Biochemist: This site on a plasmid stabilization protein from the Parcubacteria group mixes aromatic and aliphatic side chains with lysines, aspartates and exposed backbone. How does an antibody Fv cover the greasy parts while satisfying the polar groups beside them?

The target sequence is: MRVDYHSNFKKQFKKLPKSIQDKFYLRLKVFLDNPFASELNNHALKGRYRECRSINVTGDMRTVYSMKEGKDIIVFLLIGSHSELYG

The starting Fv is: VH: QVQLVQSGAEVKKPGSSVKVSCKASGYTFTLDGISWVRQAPGQGLEYLGIIYVYNGSTNYNEKFKGRVTITADKSTSTAYMELSSLRSEDTAVYYCARFGNFANPGPDDKDVWGQGTMVTVSS VL: DVVMTQSPLSLPVTLGQPASISCRSSQSLQFDEDTSKLYWFQQRPGQSPRRLIYEASNRDSGVPDRFSGSGSGTDFTLKISRVEAEDVGVYYCMQSLSDPLTFGQGTKLEIK

Structural biologist: It begins with CDR-H3 against the target's aromatic residues, CDR-H2 near its N-terminus, and VL facing D4, S7, K10 and K11. Antibody residues carry a VH or VL label, unlabelled residues belong to the target, and numbering is sequential along each chain. All structures and outcomes here are computed predictions, with no experimental confirmation.

Biochemist: What does VL D32→I do in CDR-L1?

Structural biologist: It is predicted to weaken binding greatly. The aspartate rests against H6 and S7 and hydrogen-bonds to both the backbone and side chain of S7. Isoleucine's side chain cannot make those bonds, a plausible cause, although the mutant cannot be placed reliably on the target.

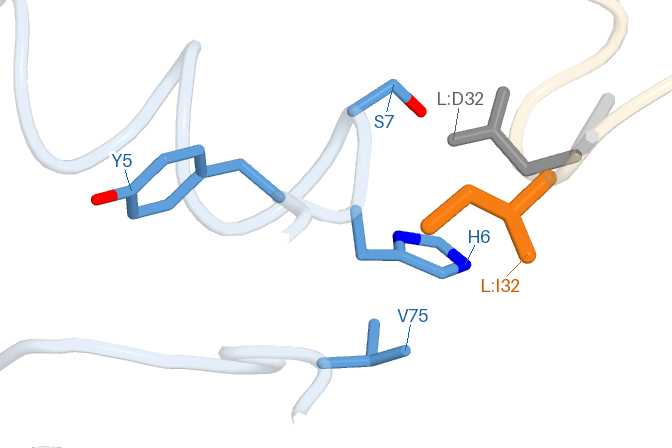
VL D32→I overlaid on the parent's pose near Y5, H6 and S7, with the old side chain gray, the new one orange and target residues blue. Each close-up shows one of several predicted models, with close polar atoms joined by dashes; the description keeps to bonds found in a majority of the models.

Biochemist: How about VH G100→F in CDR-H3 with VL D99→V in CDR-L3?

Structural biologist: This mutant is predicted to bind more tightly and becomes the parent sequence. Neither new side chain contacts the target steadily, and the old aspartate only grazes R2. Elsewhere, VH F102 gains packing against R2 while VL D32 loses its packing against S7. These contacts do not clearly explain the gain or assign it to either substitution.

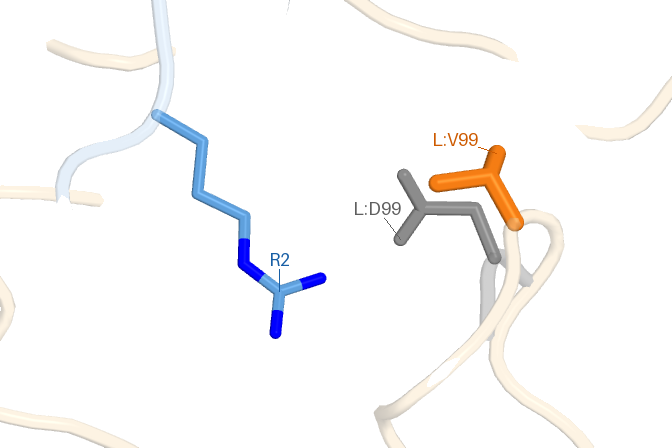
VL D99→V beside target R2.

Biochemist: And VH P105→G, further along CDR-H3?

Structural biologist: Binding is predicted to weaken, so proline stays. Its ring lies against Y5, F9, F13, F24 and Y25, whereas glycine merely brushes Y25. VH N104 also loses its hydrogen bond to Y25, and VL F31 its packing against Y5. Glycine probably costs both nonpolar surface and loop rigidity.

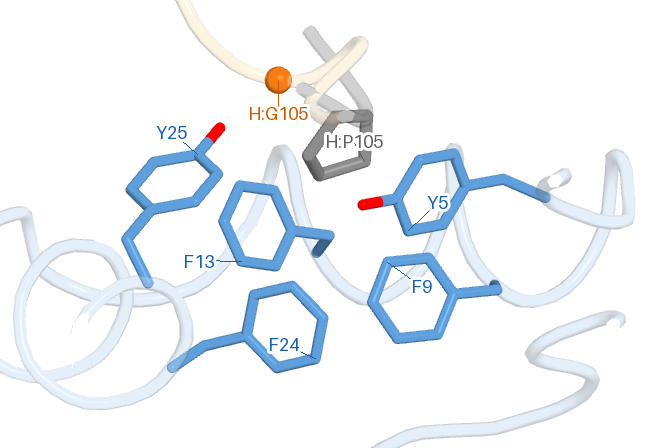
VH P105→G with target Y5, F9, F13, F24 and Y25.

Biochemist: What about VH Y54→L and VH N55→R in CDR-H2, together with VH N104→L?

Structural biologist: Together they are predicted to strengthen binding, and all enter the parent sequence. VH N104 contacts only Y25, but leucine reaches Y5, F9, K10 and F13, with its backbone hydrogen-bonded to Y25. VH F102 shifts from R2 onto Y25, L28 and K29. CDR-H2 gives up its hydrogen bonds to the M1 backbone, with VH L54 now against L32 and D33 and VH R55 making only light contact. Better burial of the aromatic patch may outweigh those lost bonds, though no substitution is isolated.

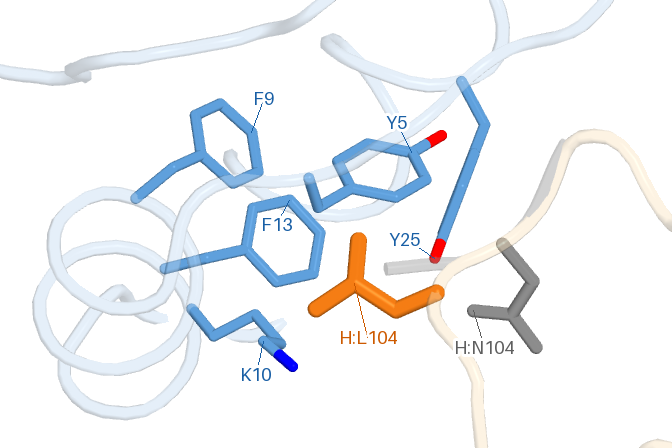
VH N104→L with target Y5, F9, K10, F13 and Y25.

Biochemist: What follows from VH P107→E, VL D34→K and VL L97→V?

Structural biologist: The mutant is predicted to bind more weakly and is set aside. VL D34 hydrogen-bonds to S7 and forms a salt bridge with K11; lysine keeps only the packing against S7 and brings positive charge toward a lysine-rich helix. The other new side chains make glancing contacts, VH E107 with Y25 and VL V97 with E69. The charge reversal is a likely but unproven cause.

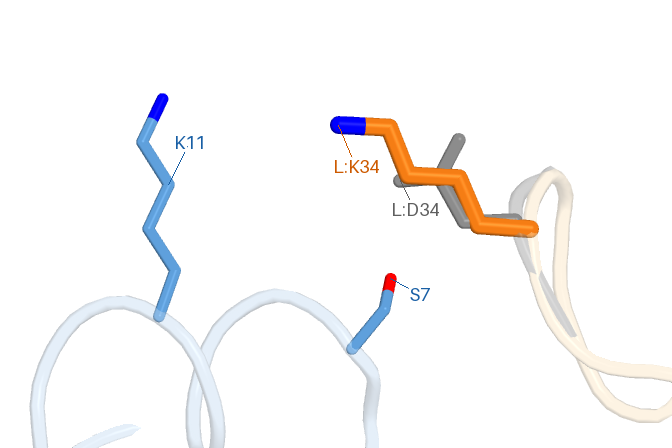
VL D34→K beside target S7 and K11.

Biochemist: Suppose VL D34→K and VL L97→V come with VH A103→S instead?

Structural biologist: That combination is predicted to bind far more weakly, so the parent sequence stands. The S7 hydrogen bond and K11 salt bridge again disappear. Serine still lies against Y25 as alanine does, but neighbouring VH F102 leaves Y25, L28 and K29 for V3. Two separate parts of the interface appear to suffer at once.

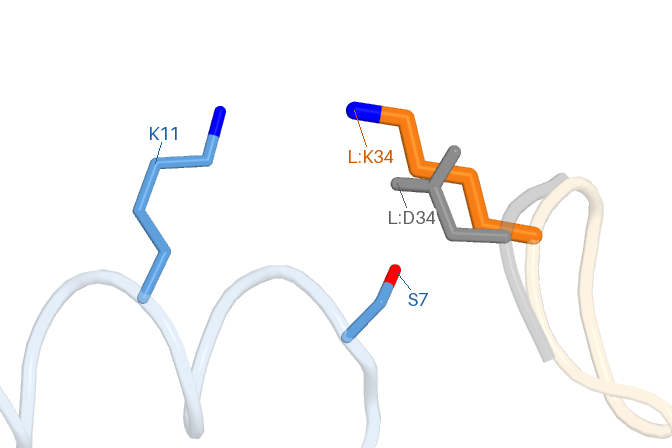
VL D34→K in this combination, with target S7 and K11.

Biochemist: What happens with VL S96→D in CDR-L3?

Structural biologist: Predicted binding is essentially unchanged, and serine is retained. Both residues hydrogen-bond to R2 through their backbone. Aspartate adds a salt bridge to R2, and VH R55 gains a bond to the L32 backbone. The cost of stripping water from the charged groups may cancel the benefit.

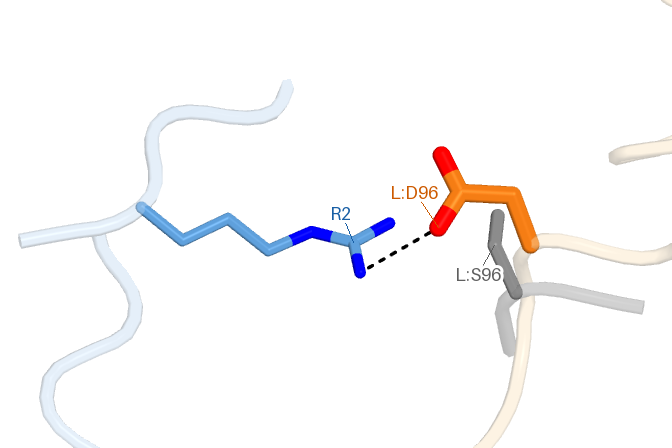
VL S96→D beside target R2.

Biochemist: And VH Y52→F, VH L54→I and VL D32→L together?

Structural biologist: They are predicted to weaken binding sharply and are dropped. In the parent sequence, VH Y52 covers M1 and R2, VH L54 meets L32 and D33, and VL D32 bonds to S7. The mutant has no dependable pose, so its contacts are unknown. It echoes the earlier nonpolar replacement of VL D32, but the VH substitutions could contribute.

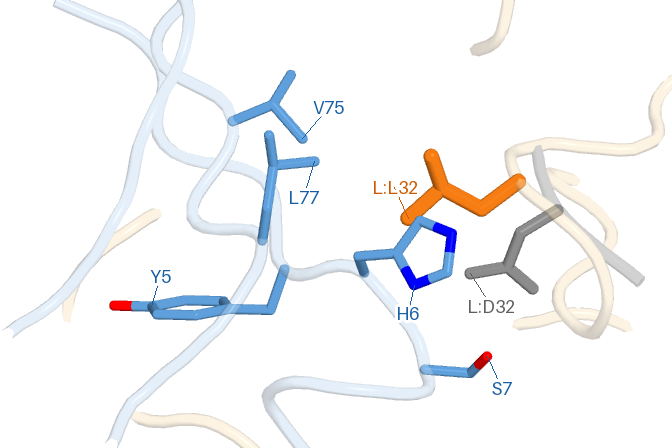
VL D32→L overlaid on the parent's pose near target Y5, H6, S7, V75 and L77.

Biochemist: What does VH A103→S do alone?

Structural biologist: It is predicted to weaken binding, so alanine remains. Packing against Y25 dwindles to light contact with Y5 and Y25, while VH F102 loses Y25 and K29 and VH L104 loses K10. A hydroxyl may unsettle this nonpolar stretch of loop. The loss is smaller than with VL D34→K and VL L97→V included, suggesting that pair carries its own cost.

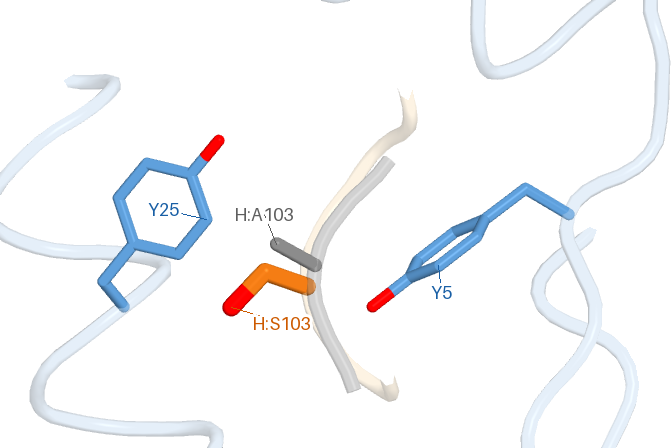
VH A103→S with target Y5 and Y25.

Biochemist: How does VH S57→T fare in CDR-H2?

Structural biologist: This mutant is predicted to bind about as tightly as the parent sequence and is not adopted. Serine hydrogen-bonds to D72, whereas threonine only skims it, so that bond seems to contribute little.

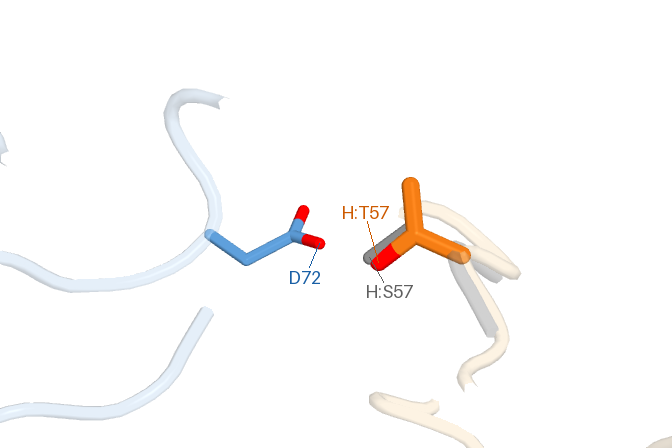
VH S57→T beside target D72.

Biochemist: And VH Y52→L in the same loop?

Structural biologist: Much weaker binding is predicted, and tyrosine stays. Leucine still contacts M1 and R2, but VH F102 moves off Y25, L28 and K29 and onto V3. The larger aromatic side chain may help hold CDR-H3 in position, a role its own target contacts would not reveal.

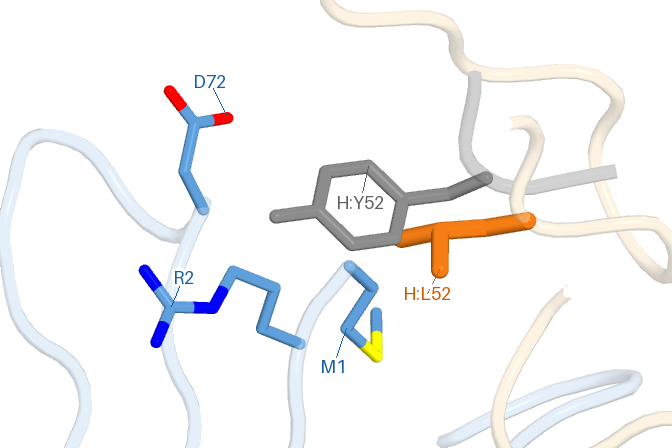
VH Y52→L with target M1, R2 and D72.

Biochemist: What about VH R55→I?

Structural biologist: It is predicted to bind far more weakly, so arginine is kept. Arginine only brushes M1, L32, D33 and P35, while isoleucine sits against M1 and L32. However, VH L54 loses D33, and VH F102 loses Y25 and L28. Closer local packing seems to come at the expense of the wider fit.

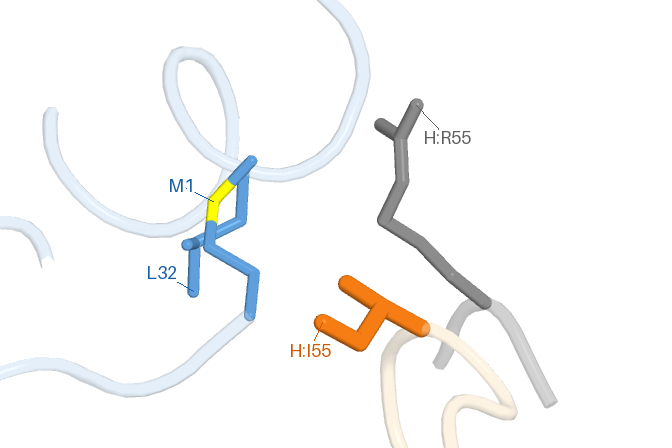
VH R55→I near target M1 and L32, with the parent overlaid on the mutant's pose.

Biochemist: What comes of VH N101→T in CDR-H3?

Structural biologist: It is predicted to strengthen binding and joins the parent sequence. Neither residue has a steady target contact, so the contacts offer no explanation. The branched threonine might favor a useful loop shape, but that is conjecture.

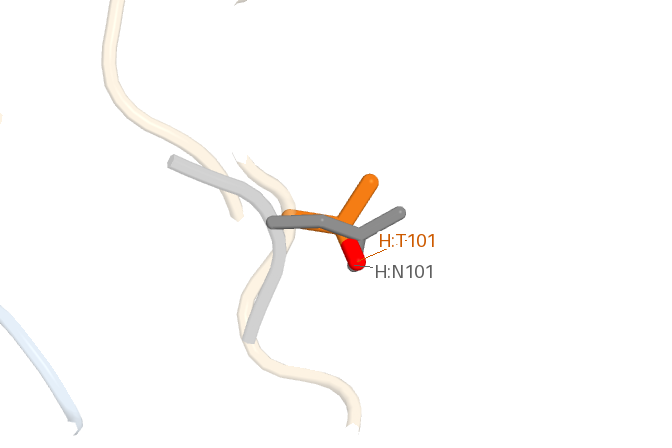
VH N101→T, with no target residue near enough to draw.

Biochemist: And VH P105→S on that background?

Structural biologist: The mutant is predicted to bind more weakly, leaving proline in place. Proline now only grazes Y5, and serine only grazes Y25, yet VH F102 loses L32 and VH A103 loses Y25. Since glycine also disturbs its neighbours, proline probably matters for restraining the loop.

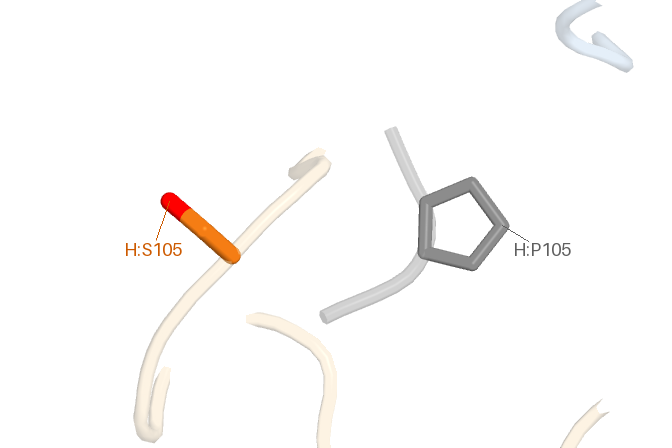
VH P105→S, with the parent overlaid on the mutant's pose and no target residue near enough to draw.

Biochemist: What about VH L104→V with VL F31→Q and VL E55→D?

Structural biologist: These are predicted to weaken binding and are not carried forward. Valine keeps most of leucine's contacts but no longer reaches F9. In CDR-L1, glutamine trades the ring's packing against D4, Y5 and V75 for a hydrogen bond to the Y5 backbone. In CDR-L2, aspartate preserves the K10 salt bridge, though elsewhere VL K37 loses its bridge to D4. Reduced nonpolar contact is a reasonable explanation, but the effects cannot be separated.

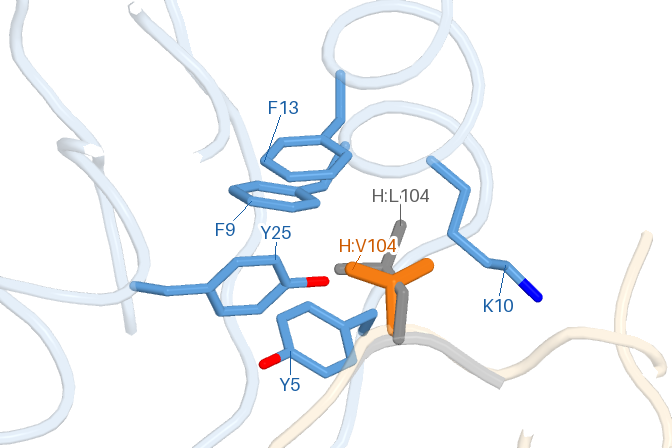
VH L104→V with target Y5, F9, K10, F13 and Y25.

Biochemist: How do VH F102→A and VH L104→T behave together?

Structural biologist: They are predicted to weaken binding greatly, and the parent sequence stands. Alanine keeps the backbone hydrogen bond to Y5 and meets V3, but loses the ring's contacts with Y25, L28, K29 and L32. Threonine hardly reaches the aromatic patch that leucine covers. VH P105 moves onto Y5, F9 and F13, apparently without making up for the two large hydrophobic side chains.

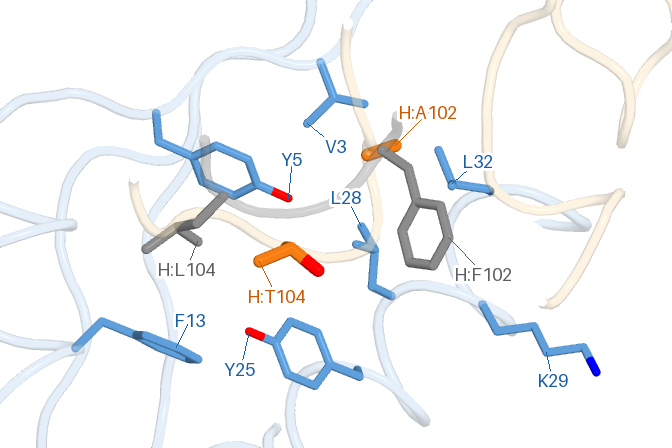
VH F102→A and VH L104→T with target V3, Y5, F13, Y25, L28, K29 and L32.

Biochemist: And VH L54→M with VH A103→V?

Structural biologist: Predicted binding stays about level, so neither is kept. Methionine meets L32 and D33 as leucine does, and valine meets Y25 as alanine does. Both positions seem to tolerate these nonpolar alternatives, at least in combination.

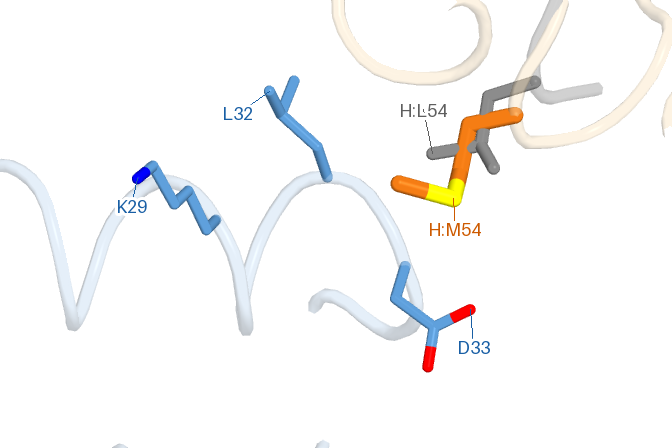
VH L54→M with target K29, L32 and D33.

Biochemist: Which design comes out best overall?

Structural biologist: The one carrying VH Y54→L, VH N55→R, VH G100→F, VH N101→T, VH N104→L and VL D99→V. It is predicted to bind much more tightly than the starting Fv, with a confidently modelled interface.

Its sequence is: VH: QVQLVQSGAEVKKPGSSVKVSCKASGYTFTLDGISWVRQAPGQGLEYLGIIYVLRGSTNYNEKFKGRVTITADKSTSTAYMELSSLRSEDTAVYYCARFFTFALPGPDDKDVWGQGTMVTVSS VL: DVVMTQSPLSLPVTLGQPASISCRSSQSLQFDEDTSKLYWFQQRPGQSPRRLIYEASNRDSGVPDRFSGSGSGTDFTLKISRVEAEDVGVYYCMQSLSVPLTFGQGTKLEIK

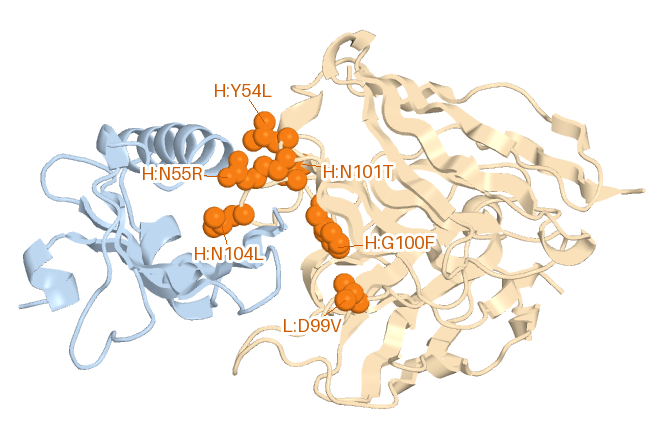
The whole final complex, with the target pale blue, the binder pale orange and side chains that differ from the start as orange spheres.

Biochemist: So what does this target want from a binder?

Structural biologist: The predictions favor a hydrophobic CDR-H3, with an aromatic ring at VH 102 against Y25, L28, K29 and L32, and leucine at VH 104 against Y5, F9, K10 and F13. A small nonpolar residue suits VH 103. VH Y52, VH R55, VH T101 and VH P105 are preferred over the alternatives tried, possibly because they support the loops' fit.

On the VL side, they favor aspartate at VL 32 for hydrogen bonds to S7. Less certainly, they favor acids at VL 34 and VL 55 facing K11 and K10, and an aromatic ring at VL 31 over Y5 and V75. They argue against nonpolar side chains at VL 32, positive charge near K11, and shrinking the CDR-H3 tip or making it polar. An extra salt bridge need not help, and new packing looks like a poor trade when it draws VH F102 away from Y25 and L28.